# Redesigning a minibinder against an Amylibacter phasin protein

The target is a phasin domain-containing protein from Amylibacter, and the sequence used here may cover just one domain of it. All the structures and binding effects that follow come from computation, not experiment.

Target sequence: MTDTKKTAKTAADKTAETVQDVNNTFTDAKSAVSEAASAYVSGVTAITKSVFGIGKEIAQETVDHGKMSMKANCMRSLVEMQAGYVQHRVESSTVHFKTVADVTTESVKNVYAPIAELVNNRKAA

Starting binder, 79 residues: VIKIFKKILKKILKILEKIKKKLLKDIDKGDDDKSEKKFKIAIIIENFTIGIQEILNLLDALEDPIDKLDKIMEKIIKN

Here is the predicted structure of the unmutated complex.
Amino acid sequence: MTDTKKTAKTAADKTAETVQDVNNTFTDAKSAVSEAASAYVSGVTAITKSVFGIGKEIAQETVDHGKMSMKANCMRSLVEMQAGYVQHRVESSTVHFKTVADVTTESVKNVYAPIAELVNNRKAA
Amino acid sequence: VIKIFKKILKKILKILEKIKKKLLKDIDKGDDDKSEKKFKIAIIIENFTIGIQEILNLLDALEDPIDKLDKIMEKIIKN
């Protein structure tokens, strides 16, 4: 009598443990997908903001330099201002590419991290 | 959206290049007053061209990483 109840209770406990393990695995996968989707949206938003910020900066600097170029008194001054602006554009371009590359790299890492963690957890199991 | 934006910017570059070529031809003809103003305008157009090309280069650099992100999301949804 007691042994029969103990055996039935143990089988019920093993069944409940298996169901909980399946639910935990499914919940972890669903959570990882949700985190990756959120990181995707955040990453695209960050990249877009970075590009628009750079575009606004370039437009402002181009207009400002154009105003100064129209005020130039002589051709030598104009050529010197243009040479300086081209150098500034090249230097700024390097900074802009680094900024966009850094934001993009971080965004990719943030999307990938939840999936990599899920995969590592499944391998350990 | 990136491809549409690139198309618009490339169209603007073509228009700017045509205007620049016309201004440089008129400068070669040697009008004194008009030549100085046209040269200043050609410089301004060149600077807009440089700025637009920088933006196009950034958009080109973004195509591969964004495709990578899209493929990662497709793989996640498929599984």

The starting design lays its second helix along a largely helical target surface. At one end, binder Phe39, Lys40, Ile43 and Ile44 gather around the target's Met70, Met75 and Leu78, with Lys40 hydrogen bonding to the target backbone. In the middle, binder Asn47 hydrogen bonds to target Gln82, and binder Glu54 forms a salt bridge with target Arg89. Beyond these, a mostly hydrophobic stripe runs from binder Leu58 to Ile76, passing the target's Phe97, Ile47, Tyr40 and Ile115.

Each design below makes a substitution in the best binder so far, called the template, and is compared with it.

1. Once the Glu36Phe variant is adopted, the binder is predicted to bind the target about as before. Glu36, on the second helix, only grazes the target's Ala72, Asn73 and Met75. The phenyl ring settles against target residues Asn73, Cys74, Met75 and Leu78. An aromatic group seems a natural partner for the methionine and leucine, yet the added contact brings no clear advantage, and the template keeps Glu36.

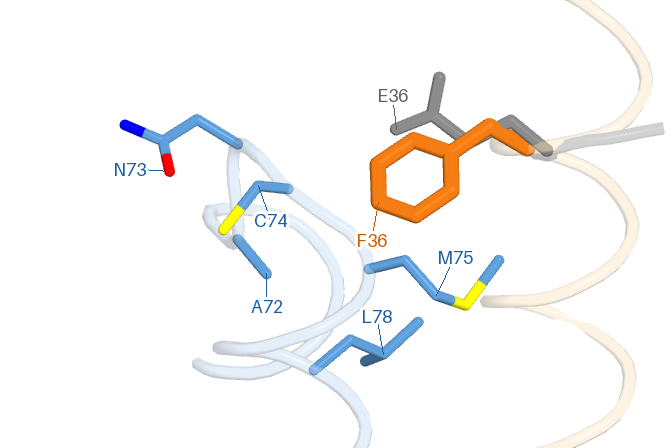
Glu36Phe beside the target's Ala72, Asn73, Cys74, Met75 and Leu78, with the old side chain in gray, the new one in orange and target residues in blue. The close-ups each come from a single predicted structure, whose polar contacts are dashed; some don't hold up in repeat predictions, and the text doesn't count them.

2. The predicted effect of Asn47Gln on affinity is detrimental. Asn47, in the middle of the second helix, hydrogen bonds to target Gln82 and rests against target Tyr85. With glutamine, the complex cannot be modelled with confidence, so there are no reliable new contacts to compare. Both side chains end in an amide, which suggests that the site is sensitive to length: one more methylene may carry the amide past its partner. Asn47 stays.

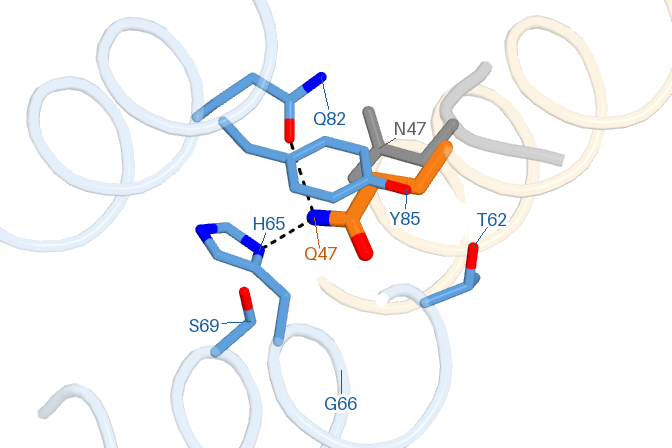
Asn47Gln among the target's Thr62, His65, Gly66, Ser69, Gln82 and Tyr85.

3. For the Lys40Leu variant, modelled binding to the target probably deteriorates. Lys40 does two jobs, lying against the target's Met70 and Leu78 while hydrogen bonding to the backbone of target Met70 and Ala72. Leucine keeps the hydrophobic contacts and adds target Ser69, but its side chain cannot donate a hydrogen bond. Elsewhere, binder Glu36 and Asp70 gain packing, while binder Leu62 loses target Val100. The missing backbone bonds are the likeliest cause of the decline, and the template retains lysine.

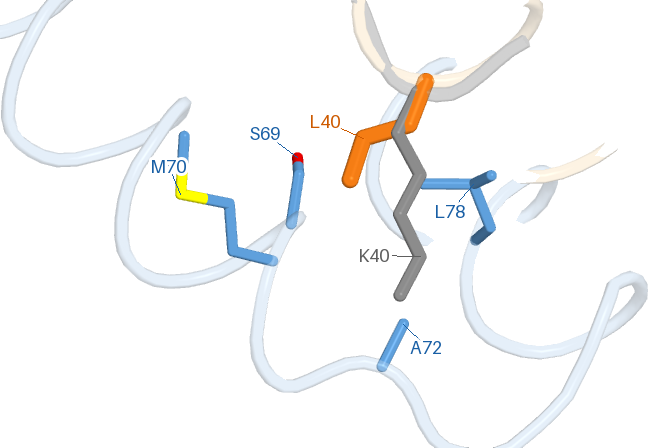
Lys40Leu with the target's Ser69, Met70, Ala72 and Leu78.

4. As a result of Ile43Leu, computed affinity holds. Ile43 sits one helical turn beyond Lys40, against the target's Leu78 and Gln82, and leucine meets the same partners. The two side chains are equal in size and similarly hydrophobic, so the position of the branch appears to matter little here. The template is unchanged.

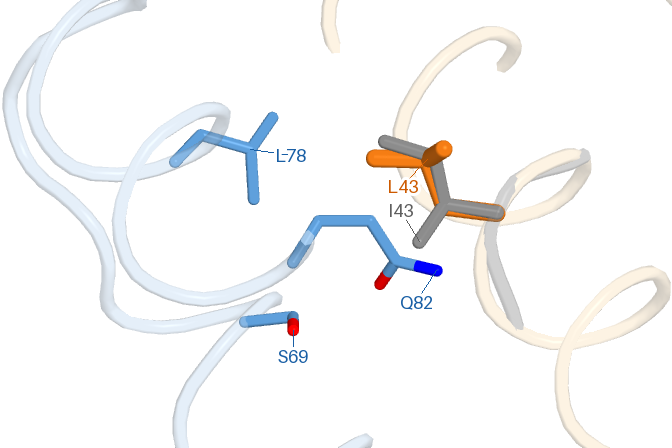
Ile43Leu near the target's Ser69, Leu78 and Gln82.

5. Bearing the Lys68Ala substitution, the binder is expected to bind the target with essentially unchanged strength. Position 68 lies on the second helix, but neither lysine nor alanine makes a persistent contact with the target. Removing a charge that has no partner seems to cost nothing and gain nothing, so Lys68 remains.

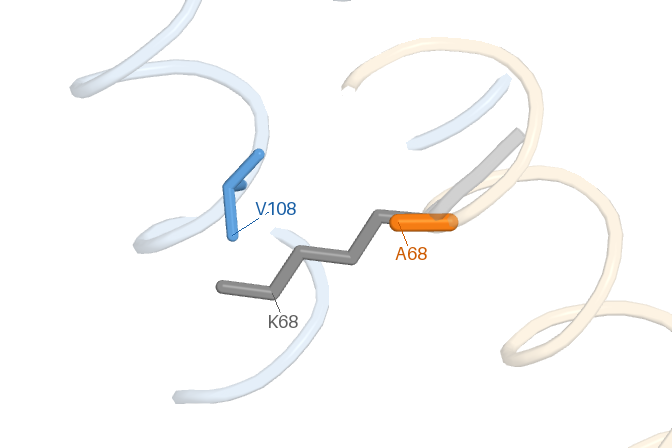
Lys68Ala shown with the target's Val108.

6. With Asp70Arg, the modelled association of this binder with the target seems to hold. Asp70, toward the far end of the second helix, hydrogen bonds to target Tyr40. Arginine reverses the charge, gives up that bond and only brushes the tyrosine. Apparently this hydrogen bond contributes little, perhaps because water can satisfy the same groups. The template keeps aspartate.

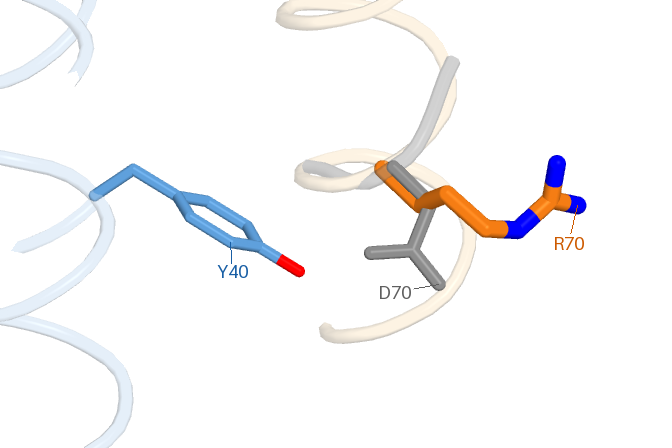
Asp70Arg next to the target's Tyr40.

7. Once the Ile43Thr variant is adopted, the binder is predicted to bind the target more loosely. Isoleucine reaches both Leu78 and Gln82 on the target, whereas the smaller, more polar threonine keeps only Gln82. New contacts farther along, from binder Leu58 to target His96 and binder Ala61 to target Phe97, do not compensate. Together with the tolerated leucine, this suggests that position 43 needs enough hydrocarbon to cover target Leu78. Ile43 stays.

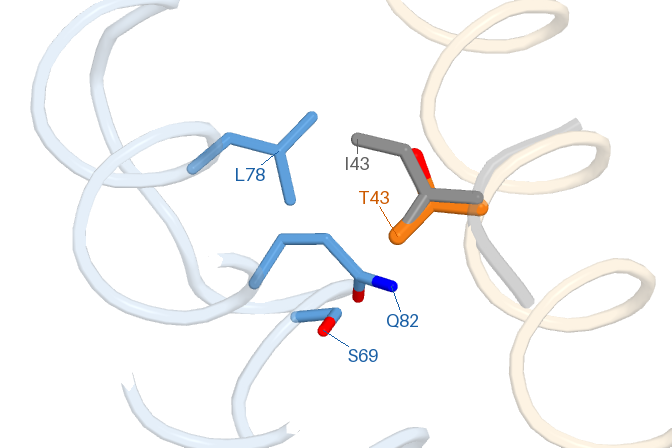
Ile43Thr with the target's Ser69, Leu78 and Gln82.

8. The predicted effect of Pro65Gly on affinity is beneficial. Pro65 sits within the second helix and presses against target Thr104, while glycine makes only glancing contact with that residue and target Ile47. The surrounding interface rearranges. Binder Ile55, Ala61 and Leu62 gain the target's Ile58, Phe97 and Thr48, respectively. In exchange, binder Glu54 loses its hydrogen bond to target His96, and binder Leu58 and Leu62 leave target Val100. Removing the rigid ring may let the helix seat itself more comfortably, even though glycine is usually a poor helix former. This design becomes the template.

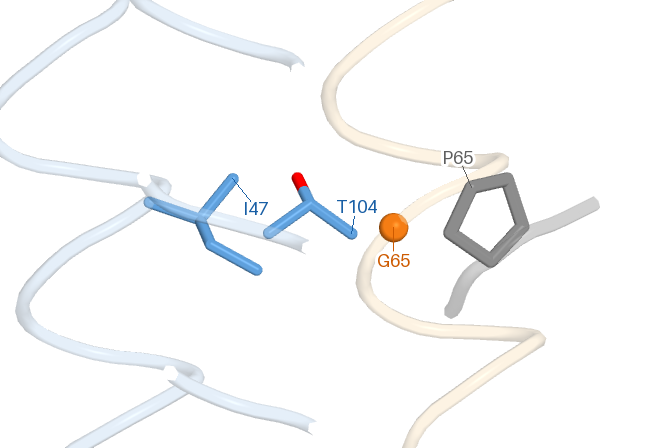
Pro65Gly with the target's Ile47 and Thr104.

9. For the Leu58Glu variant, modelled binding to the target probably persists unchanged. In the new template, Leu58 lies against the target's Ile54, His96 and Phe97. Glutamate retains only Ile54, and binder Asn57 and Ala61 also lose their hold on target Phe97. Putting a charge into such a patch would ordinarily be costly, and the contacts do not explain why it is tolerated. Leucine is retained.

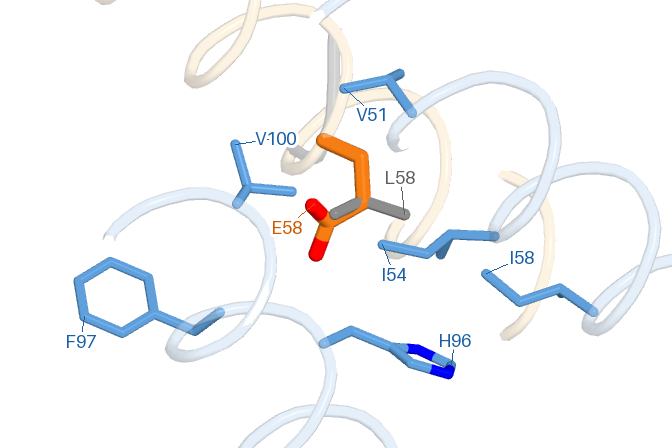
Leu58Glu among the target's Val51, Ile54, Ile58, His96, Phe97 and Val100.

10. As a result of Lys40Arg, computed affinity stays about level. Like lysine, arginine hydrogen bonds to the backbone of target Met70 and Ala72, and it adds the backbone of target Ser69. Its packing shifts from the target's Met70 and Leu78 to Ala72, while distant binder Met73 loses target Val111. With leucine predicted to be weaker and arginine equivalent, the requirement looks like a long, positively charged donor that can reach the backbone carbonyls. The template continues with Lys40.

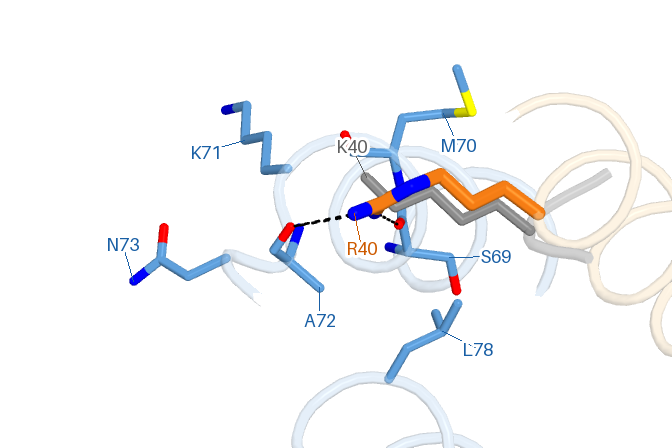
Lys40Arg beside the target's Ser69, Met70, Lys71, Ala72, Asn73 and Leu78.

11. Bearing the Ile66Met substitution, the binder is expected to bind the target about as strongly as before. Ile66, next to the new glycine, rests on target Val44. The more flexible methionine is still hydrophobic but only skims the valine. A snug fit at this spot does not appear essential, and Ile66 stays.

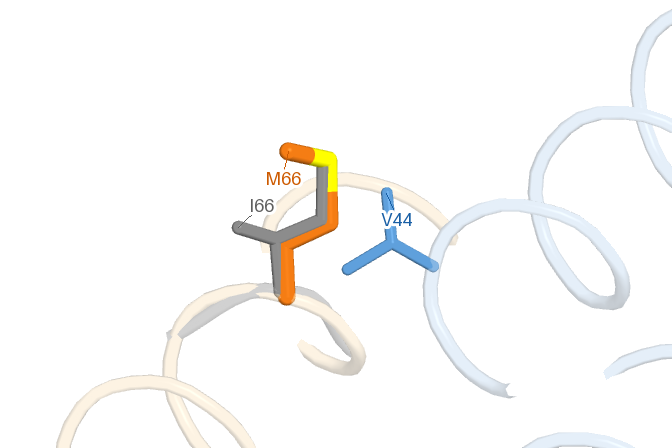
Ile66Met next to the target's Val44.

12. With Met73Ile, the modelled association with the target seems much the same. Near the end of the second helix, Met73 spans the target's Ala36, Ala37, Tyr40 and Val111. The shorter isoleucine keeps Ala36 and Tyr40 and lets go of the others. Hydrophobic cover over this smaller area may be all the position needs. The template keeps methionine.

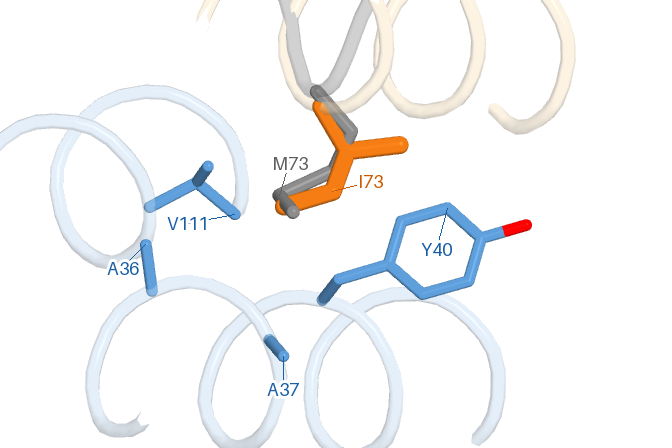
Met73Ile with the target's Ala36, Ala37, Tyr40 and Val111.

13. Once the Gly65Leu variant is adopted, the binder is predicted to bind the target far more loosely. Glycine only just reaches the target's Ile47 and Thr104, whereas leucine bears directly on Thr104, as proline did. On either side, binder Asn57 and Ala61 lose target Phe97, and binder Leu69 loses target Gly43. Since both proline and leucine fare worse than glycine, a reasonable inference is that bulk here props the helix away from the target. Gly65 is kept.

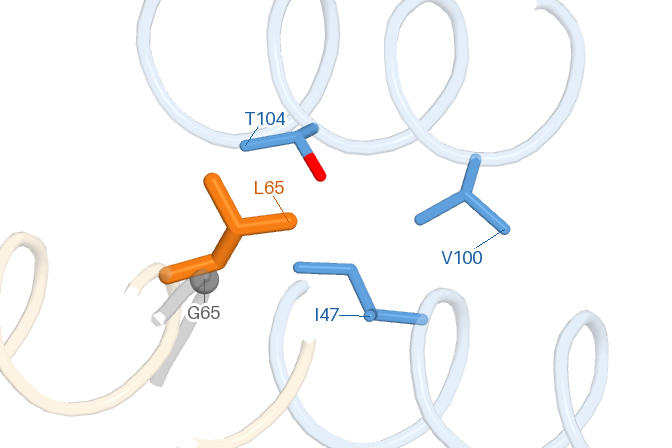
Gly65Leu with the target's Ile47, Val100 and Thr104.

14. The predicted effect of Leu62Ala on affinity is beneficial. Leu62, one turn before Gly65, lies against the target's Ile47, Thr48 and Val51. Alanine makes only light contact with target Ile47, Val51 and Val100. Its neighbors take up the slack, as binder Leu59 gains target Val51 and binder Ile66 gains target Ile47, although binder Met73 loses target Val111. As at position 65, a smaller side chain may allow the surrounding residues to fit better. This design becomes the template, carrying both Ala62 and Gly65.

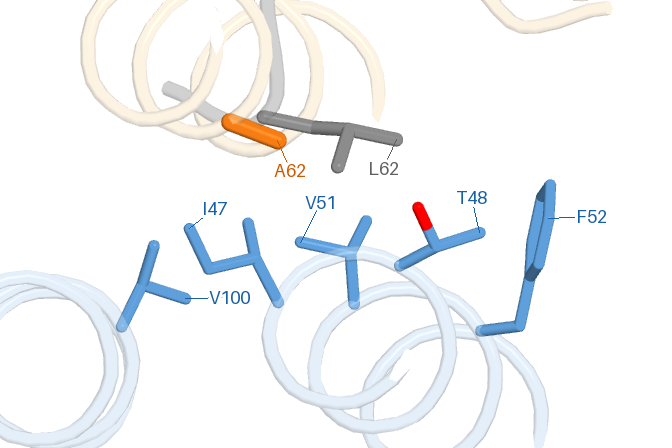
Leu62Ala among the target's Ile47, Thr48, Val51, Phe52 and Val100.

15. For the Ile2Phe variant, modelled binding to the target probably improves. Ile2 lies in the loop at the binder's N-terminus and scarcely reaches target Thr48. Phenylalanine rests against both Thr48 and target Phe52. The larger ring plausibly bridges a gap that isoleucine leaves open and gives the target's phenylalanine an aromatic partner, extending the interface beyond the second helix. Phe2 joins Ala62 and Gly65 in the template.

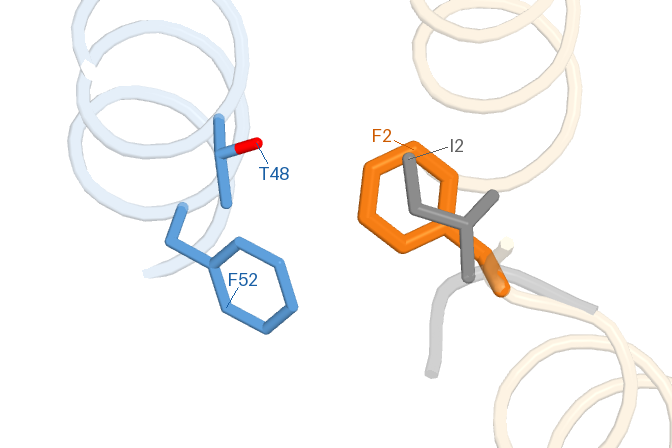
Ile2Phe with the target's Thr48 and Phe52.

16. As a result of Met73Phe, computed affinity holds. Phenylalanine covers the same target residues that methionine does in this template, namely Ala36, Ala37 and Tyr40, while binder Ile76 loses target Val33. Methionine, isoleucine and phenylalanine all perform alike, so this site appears to accept hydrophobic side chains of quite different shapes. Met73 remains.

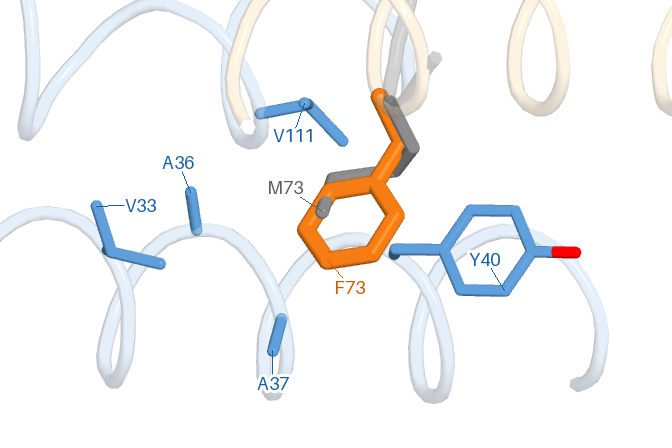
Met73Phe near the target's Val33, Ala36, Ala37, Tyr40 and Val111.

17. Bearing the Glu36Phe substitution, now made in the updated template, the binder is expected to bind the target with little change in strength. Glutamate only brushes target Met75, while phenylalanine spreads over the target's Ala72, Asn73, Cys74, Met75 and Leu78. As in design 1, broader contact brings no predicted gain, and the contacts themselves do not reveal why. Glu36 stays.

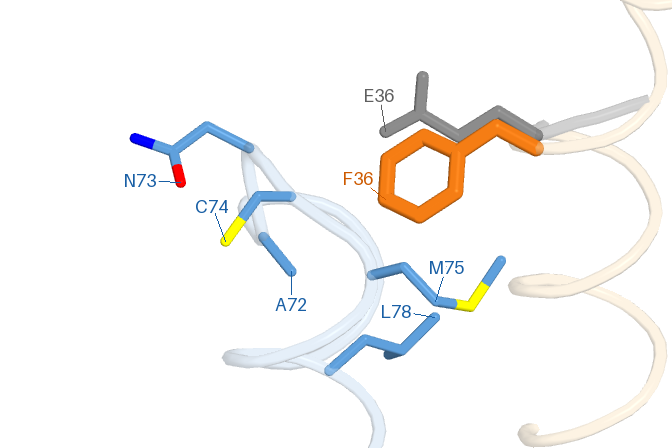
Glu36Phe with the target's Ala72, Asn73, Cys74, Met75 and Leu78.

18. With Phe48Leu, the modelled association of this binder with the target seems to hold. Phe48, in the middle of the second helix, lies against the target's Thr62 and Val63. Leucine keeps Thr62 but falls short of Val63. An aliphatic side chain seems to serve about as well as the ring, and the template retains Phe48.

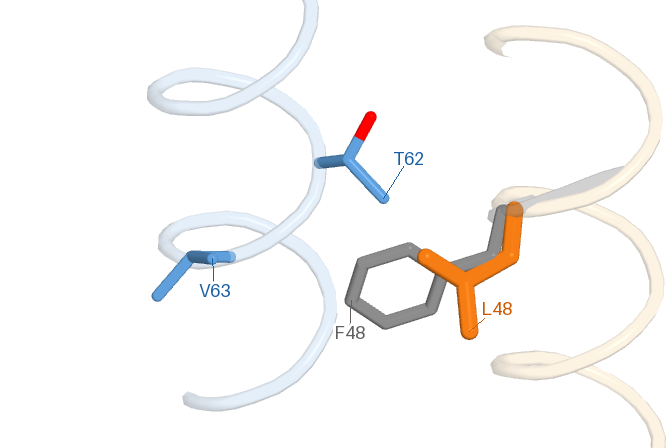
Phe48Leu with the target's Thr62 and Val63.

The best design overall is design 15, which carries Ile2Phe + Leu62Ala + Pro65Gly. Its predicted binding is far better than that of the starting design, and its interface is modelled with confidence.

Final sequence: VFKIFKKILKKILKILEKIKKKLLKDIDKGDDDKSEKKFKIAIIIENFTIGIQEILNLLDAAEDGIDKLDKIMEKIIKN

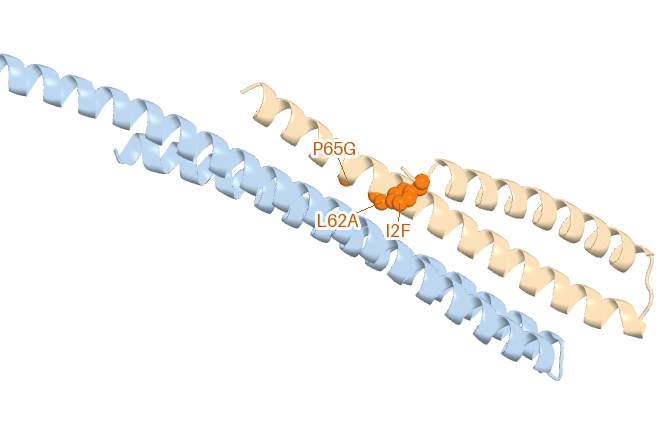
The whole final complex, with the target in pale blue, the binder in pale orange and the side chains that differ from the start as orange spheres.

So what does this target want from a binder? The predictions favor a long helix with well-placed polar anchors. Binder position 40 calls for lysine or arginine to bond with the target backbone at Met70 and Ala72, and position 47 for asparagine opposite target Gln82. Between them, position 43 needs isoleucine or leucine to cover target Leu78. The salt bridge from binder Glu54 to target Arg89 survives into the final model, as does the packing of binder Phe39, Ile44, Leu69, Ile72 and Ile76, though none of these positions is tested by substitution.

Where the helix passes the target's Ile47, Val51 and Thr104, the predictions favor small residues, with alanine at binder position 62 and glycine at 65. At binder position 2, they favor an aromatic ring reaching target Thr48 and Phe52. Binder positions 36, 48, 58, 66, 68, 70 and 73 tolerate the substitutions tried, without a computed gain. The changes to avoid, according to these models, are leucine in place of the donor at 40, a small polar residue at 43, a longer amide at 47 and, above all, bulk at 65.